# Editing a nanobody against a Weissella bacteriocin immunity protein

The starting design is a 118-residue nanobody (VHH) that sits across two helices of its target, a bacteriocin immunity protein from Weissella, and the loop between them. Every structure and outcome here is computed, with no affinity measurement behind it.

Target sequence: MFKNDEKQRLLNFLEKHPMMNEQEKVIITNTINQMNNQNQDIEIFSLIKTLRQLSSKHSLSDDGRRLLTKLHRRQWIWGVLGVLPFF

Starting nanobody, numbered sequentially rather than by an antibody scheme: QVQLVESGGGLVQPGGSLRLSCVDSRSISNYQFYNWYRQAPGKERELVAALTNFGNPRYADSVKGRFTISRDNAKNTVYLQMRDLKPEDTAVYYCNLHGLFRPGDNPWGQGTQVTVSS

The nanobody's CDR1 lies against target Leu14, Pro18 and Lys25, while CDR2 gathers around Glu15, Pro18 and Met19. CDR3 reaches target Leu11, Lys25, Val26, Thr29 and Ile32, and framework Arg45 forms a salt bridge with target Glu22.

Every edit is to the nanobody. Each mutant is built from and compared with the incumbent, the best design so far.

## Phe33Tyr

What does Phe33Tyr in CDR1 do?

Prediction: Predicted affinity falls sharply. Phe33 nestles against target Leu14, Pro18 and Lys25, whereas the mutant cannot be placed reliably. Tyrosine adds only a hydroxyl, which may lack room or a partner in this largely nonpolar spot.

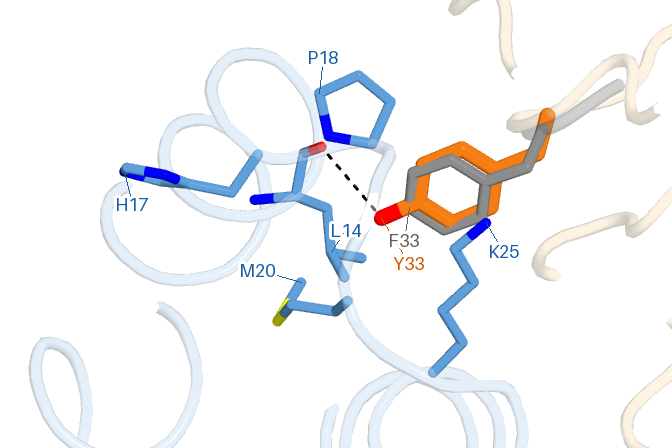
Phe33Tyr near target Leu14, Pro18 and Lys25, with the old side chain gray, the new one orange and target residues blue. Each close-up shows one of several predicted models, with close polar atoms joined by dashes; the discussion ignores those that don't recur across predictions.

## Thr52Leu

How does Thr52Leu in CDR2 fare?

Prediction: The modelled interaction gets much weaker. Thr52 hydrogen-bonds to target Glu15 and rests against it and Pro18. The mutant's position is uncertain, plausibly because leucine is bulkier and has no hydroxyl to offer the carboxylate.

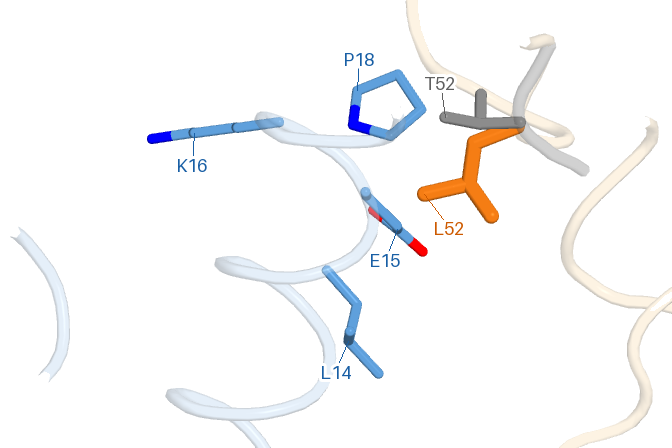
Thr52Leu beside target Glu15 and Pro18.

## Phe33Met

What follows from Phe33Met in CDR1?

Prediction: This mutant is expected to be a far weaker binder, with no dependable fit. Methionine is nonpolar but flexible, so the surface formed by target Leu14, Pro18 and Lys25 seems to need phenylalanine's flat shape as well as its hydrophobicity.

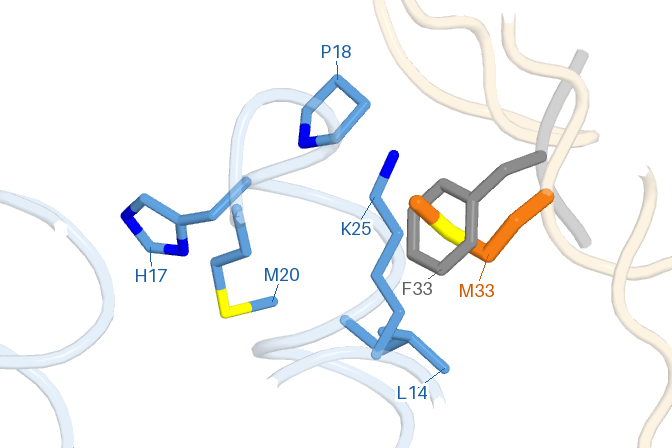
Phe33Met among target Leu14, Pro18 and Lys25.

## Arg58Met

What is the effect of Arg58Met in CDR2?

Prediction: Predicted affinity drops steeply. Arg58 leans on target Pro18 and Met19, while the mutant finds no convincing placement. Methionine should suit such nonpolar neighbours, so the contacts do not explain the loss.

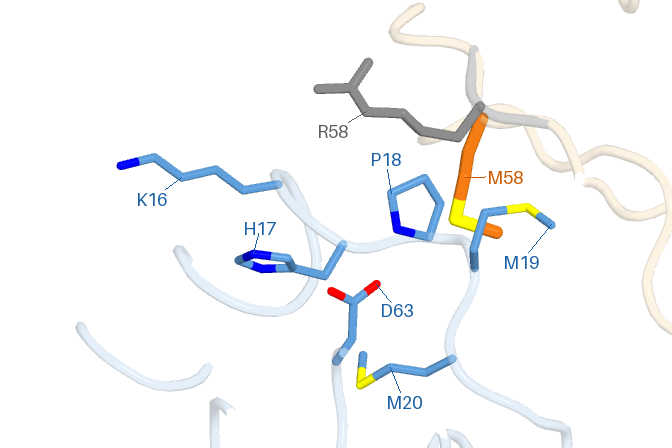
Arg58Met, overlaid on the earlier pose, by target Pro18 and Met19.

## Gly55Leu, Tyr59Phe and Pro103Ile

What if Gly55Leu and Tyr59Phe in CDR2 join Pro103Ile in CDR3?

Prediction: A much weaker modelled interaction results, and the arrangement becomes uncertain. The original residues only graze target Glu15, Met19 and Asn33, respectively. Replacing glycine or proline can reshape a loop, but no single edit can be blamed.

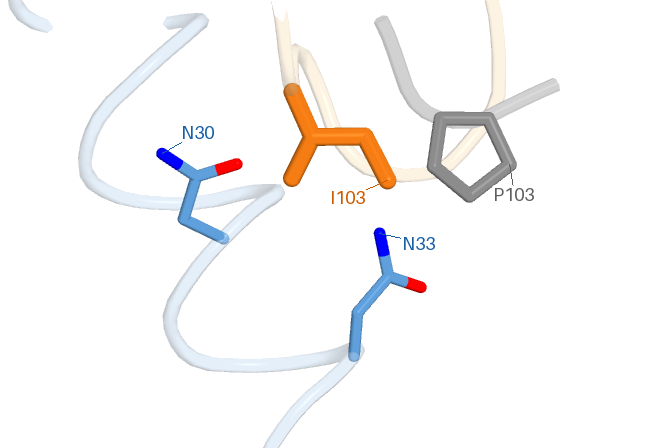
Pro103Ile, overlaid on the earlier pose, near target Asn30 and Asn33.

## Gly55Val

How does Gly55Val in CDR2 do alone?

Prediction: Predicted affinity falls a long way, leaving no trustworthy pose. Gly55 only brushes target Glu15, but its neighbours Phe54 and Asn56 hydrogen-bond to that residue. The turn may need a backbone shape that glycine adopts easily and larger residues resist.

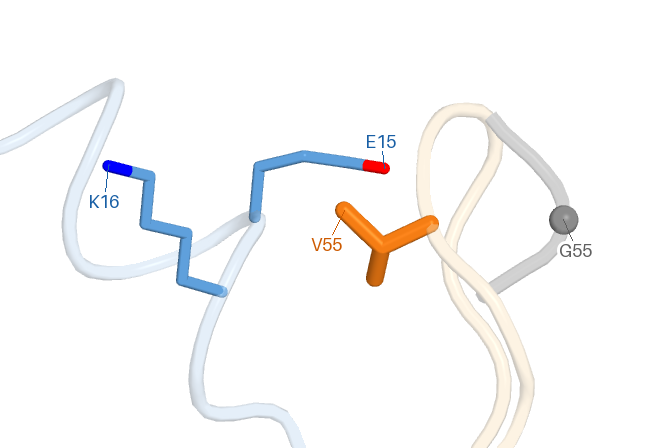
Gly55Val, overlaid on the earlier pose, near target Glu15 and Lys16.

## Phe33Arg and Phe54Val

What comes of pairing Phe33Arg in CDR1 with Phe54Val in CDR2?

Prediction: The pair is expected to give a far weaker binder, with no settled position. Arginine brings positive charge to where Phe33 meets target Leu14, Pro18 and Lys25, and valine offers less surface than Phe54 lays against Glu15. Earlier results cast suspicion on position 33, though the effects are not separated.

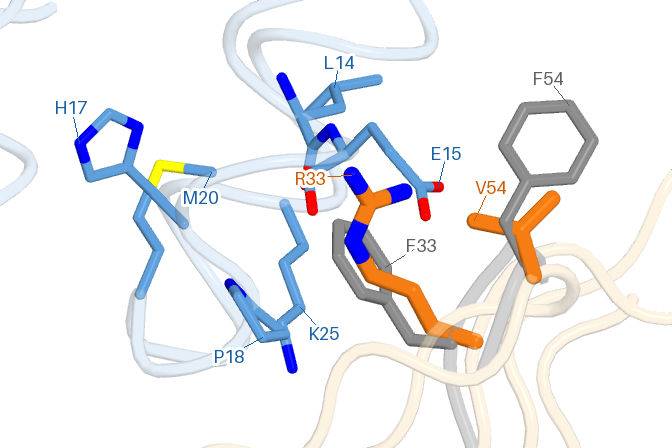
Phe33Arg and Phe54Val, overlaid on the earlier pose, by target Leu14, Glu15, Pro18 and Lys25.

## Leu100Glu

What happens with Leu100Glu in CDR3?

Prediction: The modelled interaction weakens greatly, and its geometry is unresolved. Leu100 covers target Leu11, Thr29 and Ile32. Burying a carboxylate on this mostly hydrophobic patch probably strips it of water with little in return.

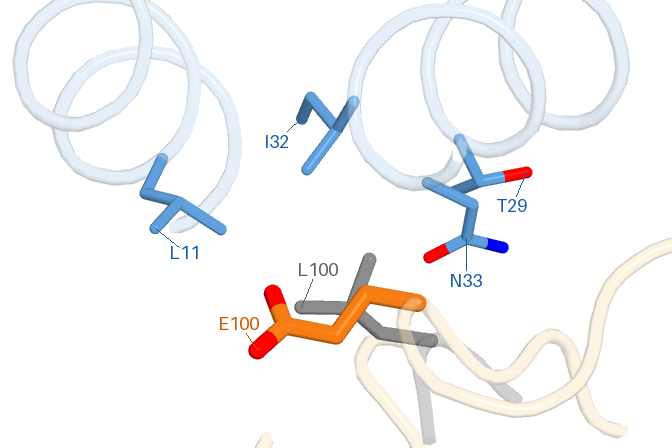
Leu100Glu facing target Leu11, Thr29 and Ile32.

## Thr52Lys and Phe54Lys

How do Thr52Lys and Phe54Lys in CDR2 work together?

Prediction: Predicted affinity plunges, and the mutant cannot be positioned with any certainty. Both original residues touch and hydrogen-bond to target Glu15, Phe54 through its backbone. Lysines might seem to suit a glutamate, but a long chain may not fit Thr52's place beside Pro18. Either edit could be responsible.

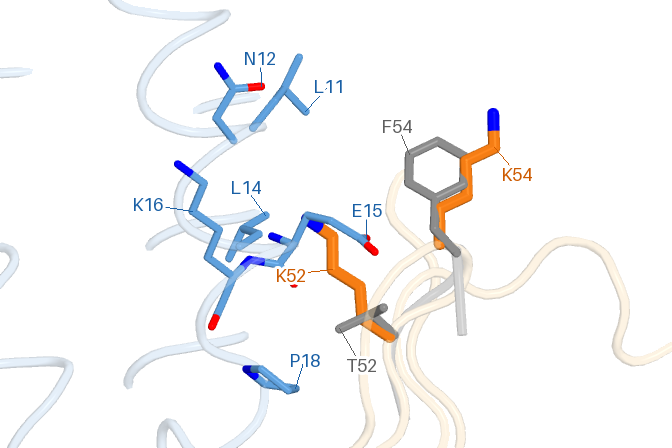
Thr52Lys and Phe54Lys, overlaid on the earlier pose, around target Glu15 and Pro18.

## Phe33Tyr, Asn53Thr and Phe54Met

What does Phe33Tyr in CDR1 do alongside Asn53Thr and Phe54Met in CDR2?

Prediction: A far weaker binder is expected, with no reliable pose. Asn53 skims target Glu15 and Phe54 lies against it, but little can be learned about either. Phe33Tyr, beside target Leu14, Pro18 and Lys25, already causes such a loss alone.

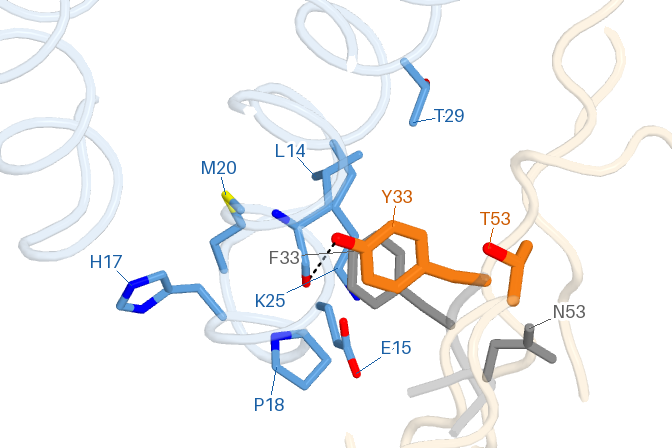
Phe33Tyr and Asn53Thr near target Leu14, Glu15, Pro18 and Lys25.

## Tyr59Phe and Asn106Phe

What about Tyr59Phe in CDR2 with Asn106Phe in CDR3?

Prediction: The modelled interaction gets much weaker, and the placement is doubtful. Both edits remove polar groups at the interface's rim, where Tyr59 grazes target Met19 and Asn106 grazes Val26. Such faint contacts do not account for the result.

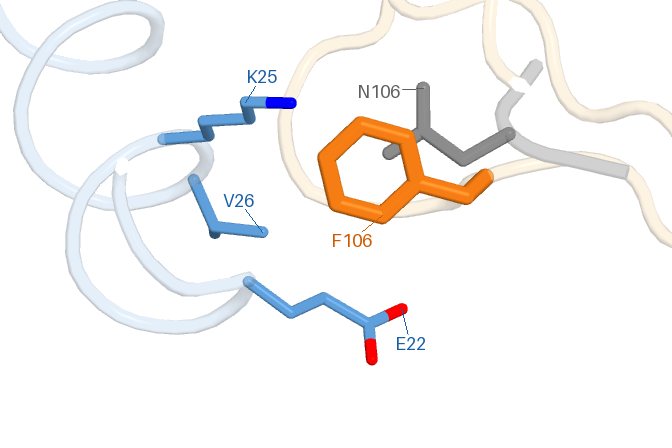
Asn106Phe near target Glu22, Lys25 and Val26.

## Tyr59Trp and Leu100Val

What results from Tyr59Trp in CDR2 with Leu100Val in CDR3?

Prediction: Predicted affinity rises, and this mutant becomes the incumbent. Trp59 only brushes target Met19, as tyrosine did, and Val100 keeps leucine's contacts with Leu11, Thr29 and Ile32. The shorter nonpolar side chain may let CDR3 settle closer, but the contacts reveal no clear cause, and neither edit is tested alone.

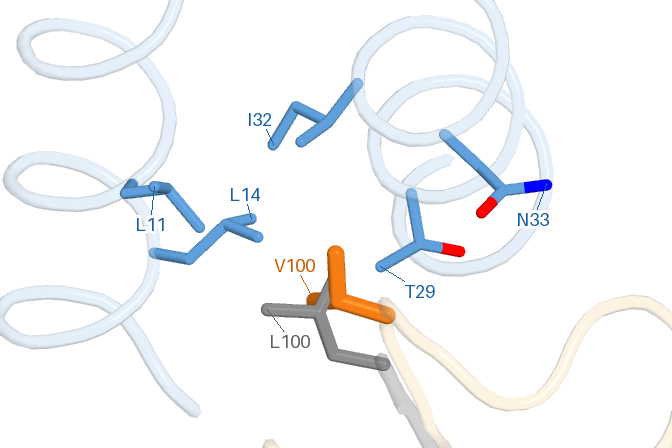
Leu100Val against target Leu11, Thr29 and Ile32.

## Phe33Trp, His98Asp and Phe101Tyr

How does Phe33Trp in CDR1 combine with His98Asp and Phe101Tyr in CDR3?

Prediction: Predicted affinity falls heavily, with no credible fit. Tryptophan may overfill Phe33's place by target Leu14, Pro18 and Lys25. Aspartate may be too short to replace His98, which hydrogen-bonds to target Thr29 and the Lys25 backbone, while Phe101 only skims Leu11 and Asn33. The edits cannot be disentangled.

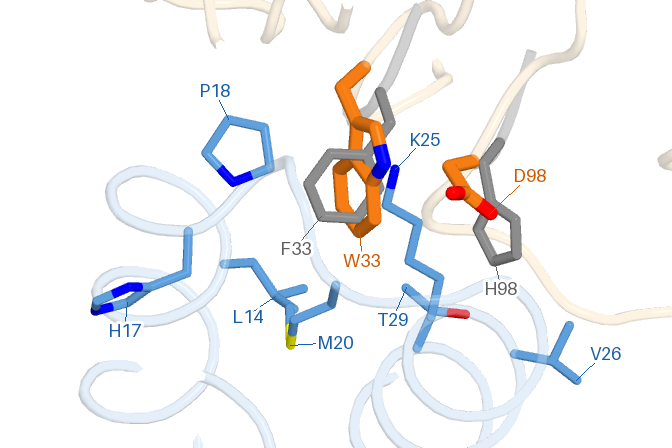
Phe33Trp and His98Asp, overlaid on the earlier pose, near target Leu14, Pro18, Lys25 and Thr29.

## Ala50Met, Val100Leu and Pro103Ser

What if Ala50Met in CDR2 accompanies Val100Leu and Pro103Ser in CDR3?

Prediction: The mutant is expected to be a much weaker binder, and its position is unclear. Methionine may crowd target Pro18, which Ala50 touches, and serine replaces a rigid proline that now rests on Asn33. Leucine fits target Leu11, Thr29 and Ile32 in the starting design, so the other edits seem likelier causes.

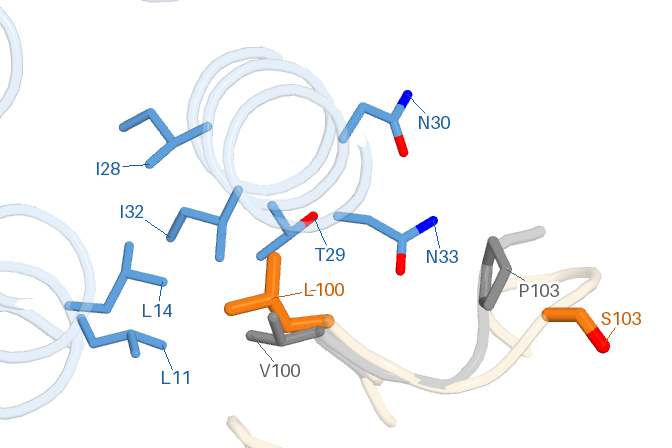
Val100Leu and Pro103Ser, overlaid on the earlier pose, by target Leu11, Thr29, Ile32 and Asn33.

## His98Lys

What does His98Lys in CDR3 change?

Prediction: The modelled interaction becomes far weaker and loses its defined pose. His98 lies along target Lys25, Val26 and Thr29, hydrogen-bonding to Thr29 and the Lys25 backbone. Lysine probably reproduces that geometry poorly, and it brings a positive charge near Lys25.

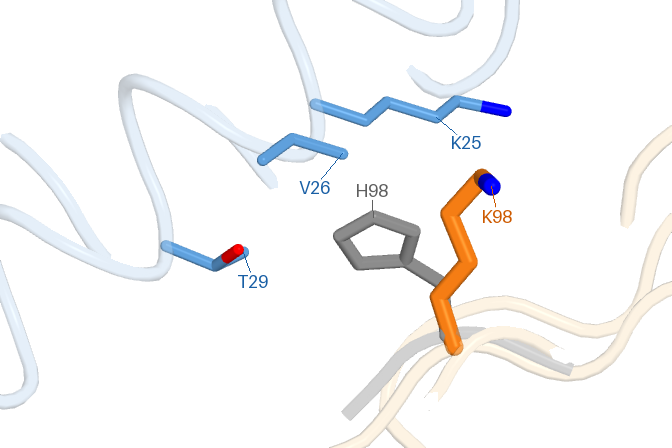
His98Lys, overlaid on the earlier pose, beside target Lys25, Val26 and Thr29.

## Arg58Gly

Where does Arg58Gly in CDR2 lead?

Prediction: A stronger binder is expected, and the edit is carried forward. Gly58 keeps only a light touch on target Pro18 and Met19, but the nanobody's Asn53 gains a backbone hydrogen bond to target Glu15. Removing the side chain may let CDR2 reseat itself, which the long methionine would not allow.

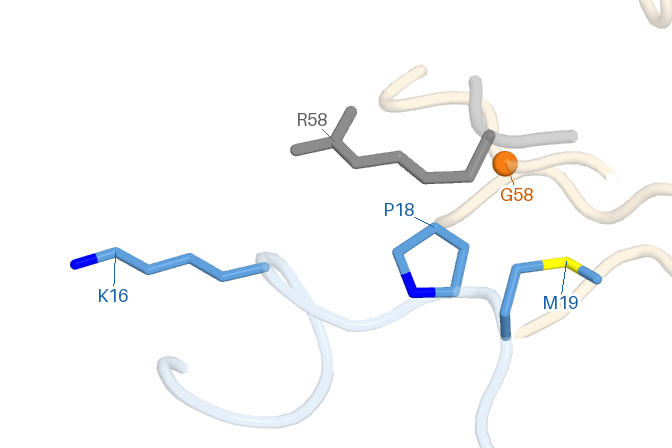
Arg58Gly near target Pro18 and Met19.

## Phe54Leu

What is the outcome of Phe54Leu in CDR2?

Prediction: Predicted affinity stays about level, so the incumbent keeps Phe54. Leucine preserves both the backbone hydrogen bond to target Glu15 and the packing against it, suggesting that the aromatic ring is dispensable.

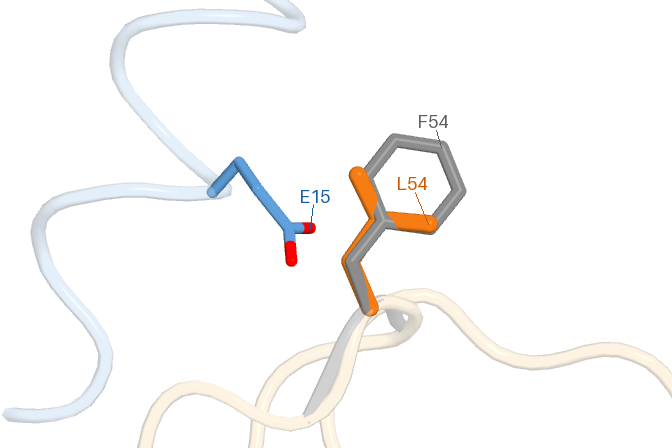
Phe54Leu beside target Glu15.

## Gln32Ile, Phe54Arg and His98Gln

What do Gln32Ile in CDR1, Phe54Arg in CDR2 and His98Gln in CDR3 do together?

Prediction: The modelled interaction gets stronger, and the mutant becomes the incumbent. Ile32 gives up the hydrogen bond that Gln32 has by now formed with target Glu15, but presses against both Leu14 and Glu15. Arg54 keeps the backbone bond and packing at Glu15 and adds a hydrogen bond to target Asn12.

In the previous incumbent, His98 only rests on target Lys25 and Val26; the neutral amide of Gln98 keeps those contacts and restores the hydrogen bond to Thr29. The nanobody's Thr52 also gains a bond to the Glu15 backbone, and the backbones of Val100 and Phe101 bond to target Asn33. This richer network may explain the gain, though no edit can be credited alone.

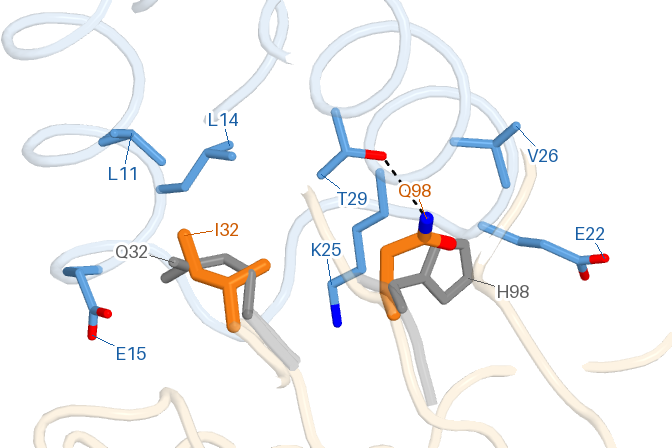
His98Gln and Gln32Ile with target Leu14, Glu15, Lys25, Val26 and Thr29.

## The resulting design

The best design overall carries Gln32Ile, Phe54Arg, Arg58Gly, Tyr59Trp, His98Gln and Leu100Val. It has a well-defined modelled interface and is expected to be a far stronger binder than the starting nanobody.

Final sequence: QVQLVESGGGLVQPGGSLRLSCVDSRSISNYIFYNWYRQAPGKERELVAALTNRGNPGWADSVKGRFTISRDNAKNTVYLQMRDLKPEDTAVYYCNLQGVFRPGDNPWGQGTQVTVSS

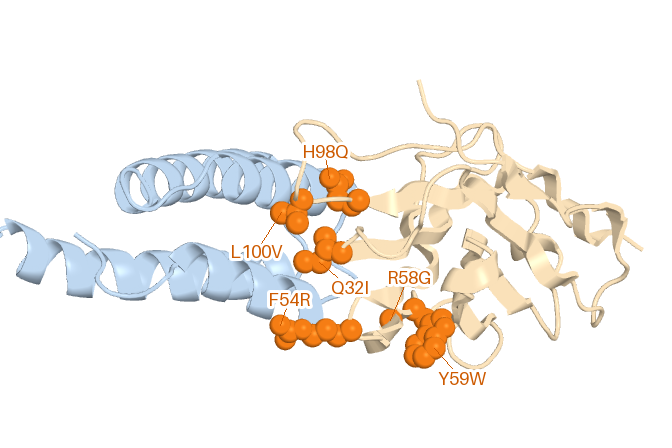
The whole final complex, with the target pale blue, the nanobody pale orange and side chains that differ from the start as orange spheres.

## What this target wants

The predictions favor phenylalanine at nanobody position 33, against target Leu14, Pro18 and Lys25, and a compact nonpolar residue at 100, against Leu11, Thr29 and Ile32. Around target Glu15, they favor small, hydrogen-bonding Thr52 and glycines at 55 and 58. Position 54 is more permissive, accepting leucine or, alongside other edits, arginine.

At nanobody position 98, the models favor histidine or glutamine, which can hydrogen-bond to target Thr29. Every incumbent also retains Asn35, Arg45, Leu47 and Trp108, which meet target Lys25, Glu22 and Met19, although these are never varied.

The predictions argue against replacing Phe33, even conservatively, adding bulk at 52 or 55, or placing methionine at 58, lysine at 98 or glutamate at 100.